Shaping a minibinder against a HEPN domain protein

The target was a HEPN domain-containing protein from an unclassified Candidatus Micrarchaeota organism, possibly just one domain of it: MDKKRIEELENAGELRRRSPDKARIRSMLEAAKRTSEYVCRLEINEESAAVVFRELYECLRQIGDALLWRSGWEPLKHTASIEALKEEVGYVDYEKLDRLRIIRNNANYRGYSVSVQNALEIKELWEKWGRRIAER

The starting design was an 87-residue minibinder: QRRSFPDELADRLFRFFSRHGGDPASSIRFVRAMYASAKEFFEFLAERLDDGDDDDDELAYRIYIIDQLMSAMLRVLERLEEERRRQ

The site ran mainly from Y91 to N118 of the target. A helical stretch presented the charged E95, K96, D98 and R99, then the hydrophobic I102 and I103 and the polar N106, and a neighbouring loop carried Y109, R110 and Y112. The binder lay against this surface with its second and third helices. All the structures and effects we will discuss came from a prediction model, and real binding may differ. Each mutant was made from, and compared with, the best design so far, which we will call the working design.

We began with three mutations together: S to N at position 4, K to R at position 39 and E to W at position 78. The binder's S4 only grazed the target's Q117, while K39 formed salt bridges with E95 and D98. E78 lay against V92 and paired with K96, though close to the negative D93. This mutant scored far below the working design. N4 gained a hydrogen bond to Q117, and R39 kept both salt bridges but came near the target's positive R101. W78 hardly reached V92 and could not pair with K96. Repulsion and the lost salt bridge were both plausible causes, but could not be separated.

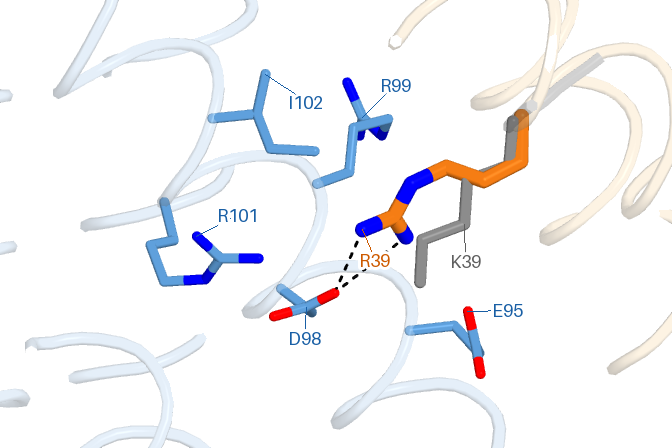
K to R at position 39 near target E95, D98 and R101, with the old side chain gray, the new one orange and target residues blue. Here and below, any dashes link polar atoms that lie close in one sampled model; the text counts only contacts that most of the models share.

Next, K to R at position 39 was combined with M to Q at position 70 and E to K at position 78. Besides the two salt-bridging residues, this involved M70, which rested on the target's R99. The combination was predicted to be severely damaging. The model could not place the binder with confidence, so there were no new contacts to read. A lysine facing the target's K96 might have turned attraction into repulsion, although any of the three could have contributed.

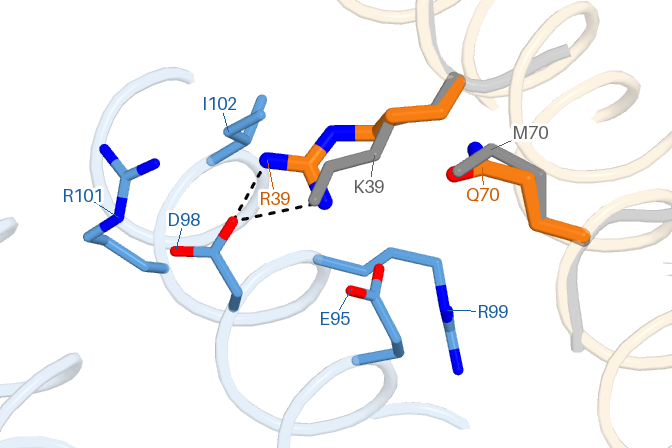
K to R at position 39 and M to Q at position 70, with target E95, D98, R99, R101 and I102.

Then came F to M at position 42, in the second helix, where the ring lay across the target's R99, I102 and I103. This mutation was expected to reduce affinity. Methionine retained only I102, and the backbone hydrogen bond from the binder's A46 to N106 disappeared, though the binder's E43 gained a salt bridge with R101. A slender, flexible chain probably could not cover the patch as the broad ring had.

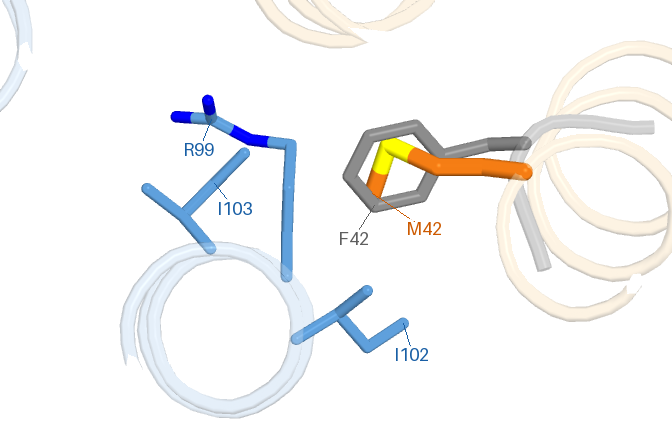
F to M at position 42, with target R99, I102 and I103.

Next door, we had E to I at position 43. The glutamate touched the target's I102 and sat near D98, another negative charge. The mutant scored above the working design and replaced it. Isoleucine kept the I102 contact without the charge, so it likely relieved repulsion while giving a hydrophobic neighbour a better-matched partner.

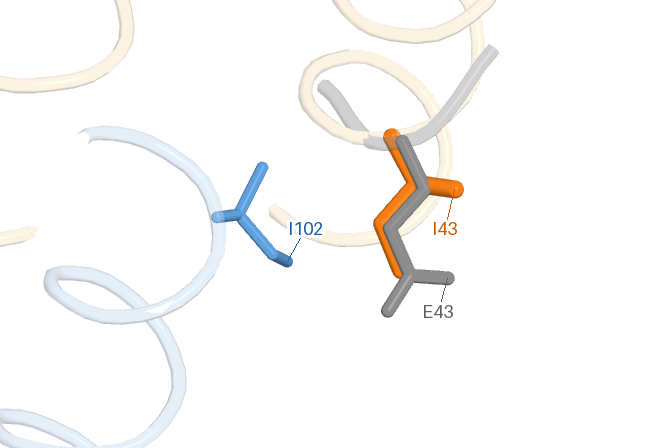
E to I at position 43, with target I102.

R to K at position 75 changed a third-helix residue with no lasting target contact. It was predicted to be tolerated, with no real gain, and the arginine stayed. Lysine made no lasting contact either, and it preserved the charge.

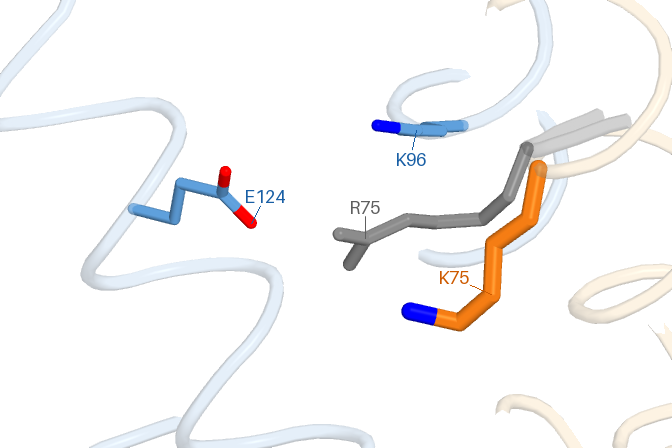
R to K at position 75, with target K96 and E124.

Now consider D to E at position 50, in the second helix. In the working design, this aspartate had a backbone hydrogen bond to R110 in the target's loop. The change was expected to enhance affinity, and it was carried forward. E50 settled against the target's Y109 instead, and the binder's L49 also reached that ring, while the bond from A46 to N106 was lost. A better fit of this part of the helix around Y109 may have outweighed the lost bonds.

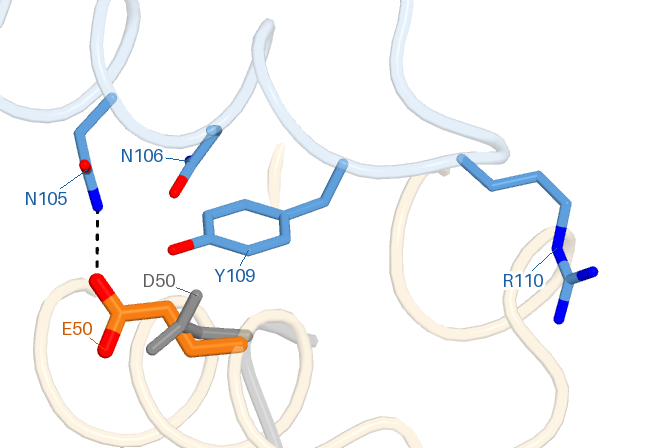
D to E at position 50, with target N105, N106, Y109 and R110.

We returned to the ring spanning the target's R99, I102 and I103 with F to V at position 42. Here the model predicted a large reduction in affinity. Valine only brushed I102. The binder's K39 picked up a contact there, but its P6, D56 and Y64 lost theirs with Q117, R110 and S115. Together with methionine, this suggested that being hydrophobic was not enough: the side chain had to fill the space, and one that fell well short could loosen distant contacts too.

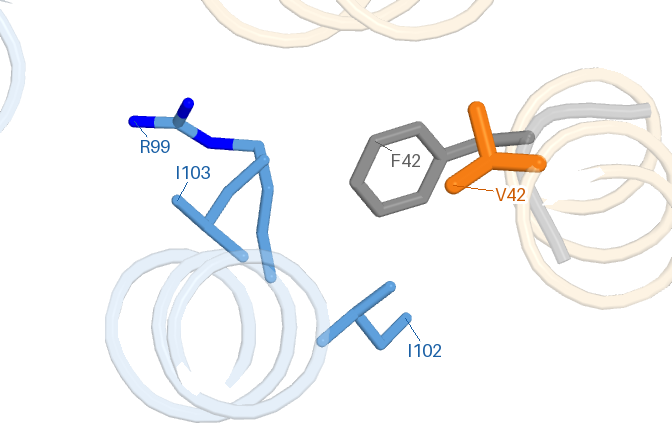
F to V at position 42, with target R99, I102 and I103.

The next mutation was L to P at position 49, where leucine nestled among the target's N106, Y109 and Y112. It scored below the working design. Proline gave up that packing for a backbone hydrogen bond to R110. The binder's R48 and L59 also met R110, and A46 met N106, but E50 left Y109 and the P6 and D56 contacts went. Proline is short and lacks the backbone hydrogen a helix needs, so it probably both removed useful packing and disturbed the local shape.

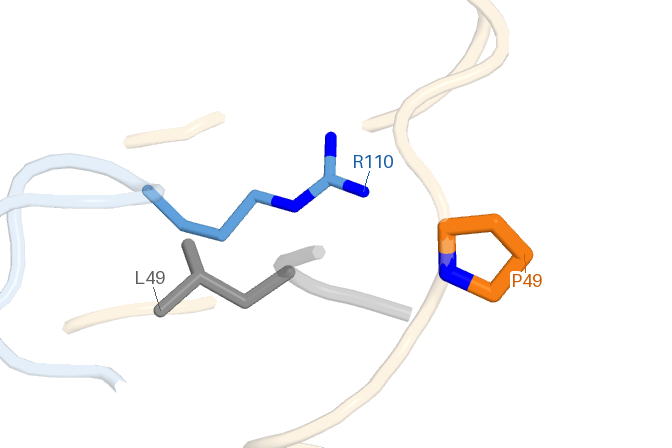
L to P at position 49, with target R110 and the old binder laid onto the new pose.

D to Q at position 57 removed a charge from a third-helix residue that had no persistent partner on the target. The predicted effect was neutral, and the mutation was not kept. Glutamine found no partner either, and losing the distant contact between the binder's P6 and Q117 apparently mattered little.

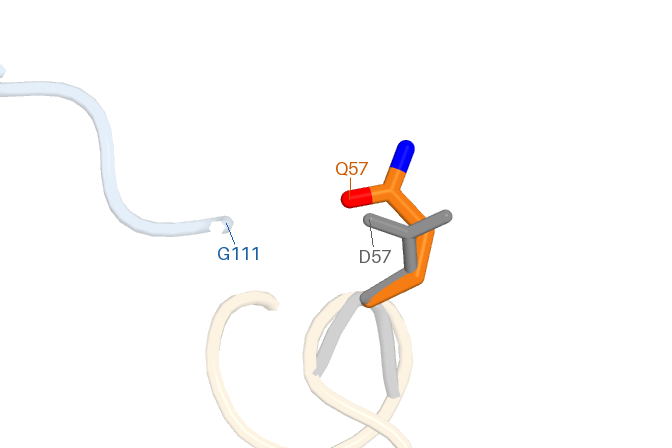
D to Q at position 57, with target G111.

Another mutant combined R to M at position 32, Y to K at position 35 and E to W at position 78. R32 leaned on the target's Y91, Y35 both touched and hydrogen-bonded to E95, and E78 paired with K96 near D93. A steep drop in affinity was predicted. No reliable binding arrangement emerged, perhaps because several supports at one end of the site changed at once. Every mutant that replaced E78 had fared very poorly, but each carried other mutations, so its role remained a suspicion.

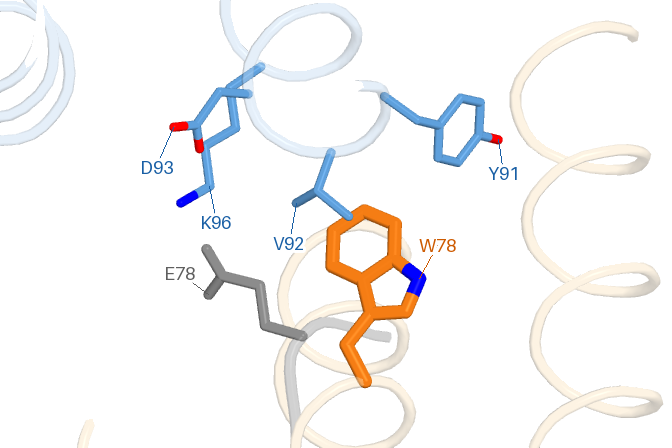
E to W at position 78, with target Y91, V92, D93 and K96 and the mutant laid onto the earlier design's pose.

Y to F at position 35 removed just the hydroxyl from the tyrosine that lay on the target's E95 and hydrogen-bonded to it. This scored level with the working design, which stayed as it was. Phenylalanine kept the packing without the bond, and P6 again slipped from Q117. The hydroxyl therefore seemed dispensable, at least with the ring in place.

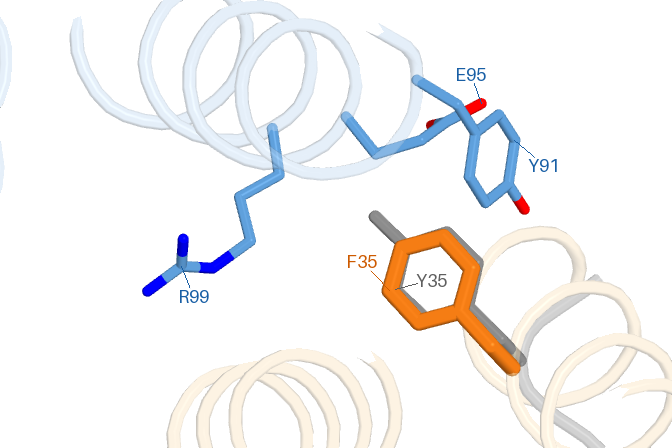
Y to F at position 35, with target Y91, E95 and R99.

With Q to V at position 68, we looked at a third-helix residue that only skimmed the target's Q117. Expected affinity was essentially unchanged, and glutamine was retained. Valine made no regular contact, and the salt bridge between the binder's D56 and R110 vanished, suggesting that neither interaction carried much weight.

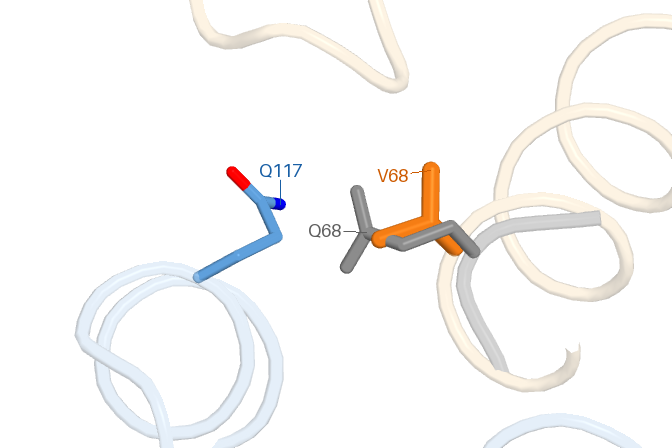
Q to V at position 68, with target Q117.

A to S at position 60 added a hydroxyl to a small third-helix residue sitting against the target's Y112. The model predicted that it would be tolerated, without an advantage to carry forward. Serine held the same contact, presumably because it was still small enough to fit, although P6 lost touch with Q117.

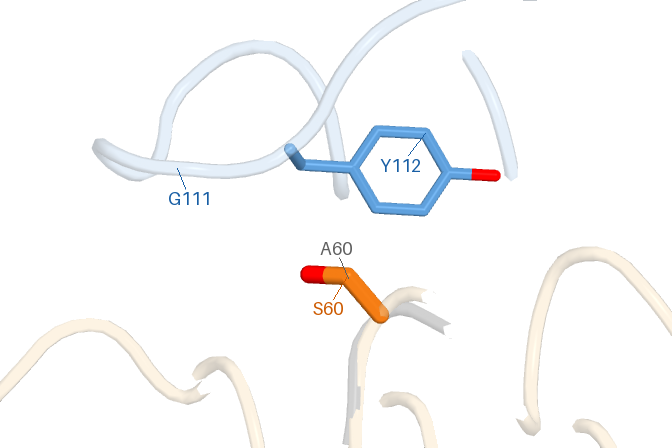
A to S at position 60, with target G111 and Y112.

Three second-helix mutations then came together: M to Q at position 34, A to S at position 46 and E to A at position 50. M34 had no stable contact, A46 was only lightly touching the target's I102 and N106, and E50 rested on Y109. The set was predicted to be advantageous and became the working design. S46 formed a hydrogen bond with N106, A50 still met Y109, and Q34 stayed clear of the target. A small hydroxyl suits a nearby asparagine amide, which made serine an appealing explanation, but it was never tested alone.

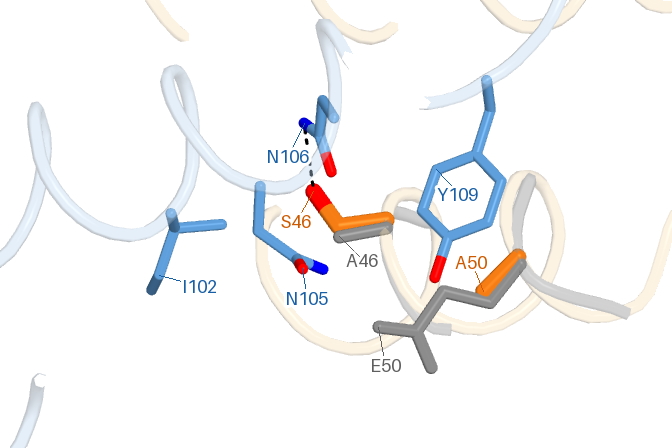
E to A at position 50 and A to S at position 46, with target I102, N105, N106 and Y109.

In the first helix, S to T at position 4 altered a residue that by now had no consistent target contact. The two designs scored about alike, so serine remained. Threonine both touched and hydrogen-bonded to the target's Q117. These new contacts brought no evident gain, possibly because a bond at an exposed edge merely replaces one with water.

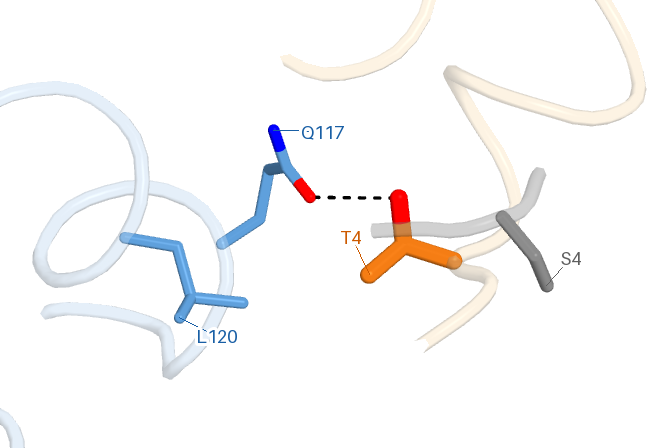
S to T at position 4, with target Q117 and L120.

We also saw F to V at position 17, R to K at position 32 and A to E at position 50 in one mutant. F17, in the first helix, did not engage the target, while R32 lay on Y91 and A50 on Y109. No appreciable change in affinity was expected, and the set was not adopted. V17 stayed off the target, K32 kept Y91, and E50 kept Y109 while adding a hydrogen bond to N105. Either alanine or glutamate seemed able to serve at position 50, though the accompanying mutations could have masked a difference.

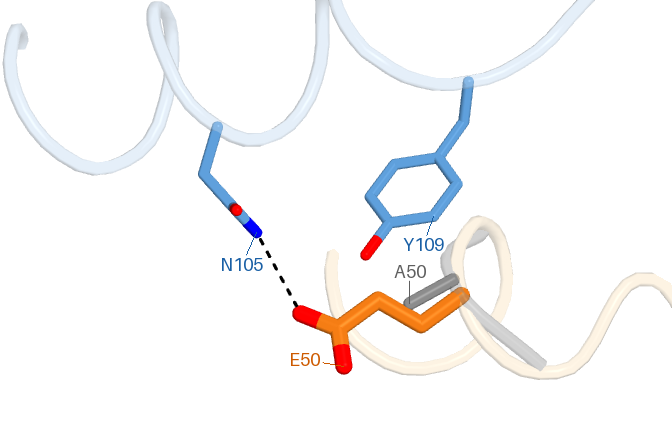
A to E at position 50, with target N105 and Y109.

The best design overall carried Q34, I43, S46 and A50, and it scored far above the starting design with a confidently predicted interface: QRRSFPDELADRLFRFFSRHGGDPASSIRFVRAQYASAKEFFIFLSERLADGDDDDDELAYRIYIIDQLMSAMLRVLERLEEERRRQ

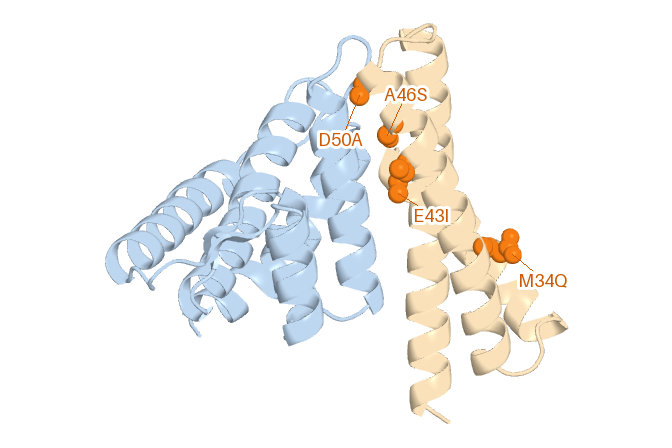
The whole final complex, with the target pale blue, the binder pale orange and side chains that differ from the start as orange spheres.

So what did this target want from a binder? The predictions favored a large aromatic side chain at binder position 42, covering the target's R99, I102 and I103, beside an uncharged hydrophobic one at 43. Toward the loop, they favored leucine at 49 and a residue at 50 that met Y109. Serine at 46, bonded to N106, belonged to a favored combination. Either alanine or serine fitted at 60, and either tyrosine or phenylalanine at 35.

Around these, the best model kept complementary charges: the binder's K39 with E95 and D98, D67 with R99, and E78 with K96. Its R32, I63, Y64, M70 and L74 supplied further packing, though none of these eight residues was tested alone. The predictions argued against shrinking position 42, placing a negative charge near the target's D98 or putting proline at 49, and, less certainly, against replacing E78. They showed little to gain from the changes tried at the peripheral positions 4, 57, 68 and 75.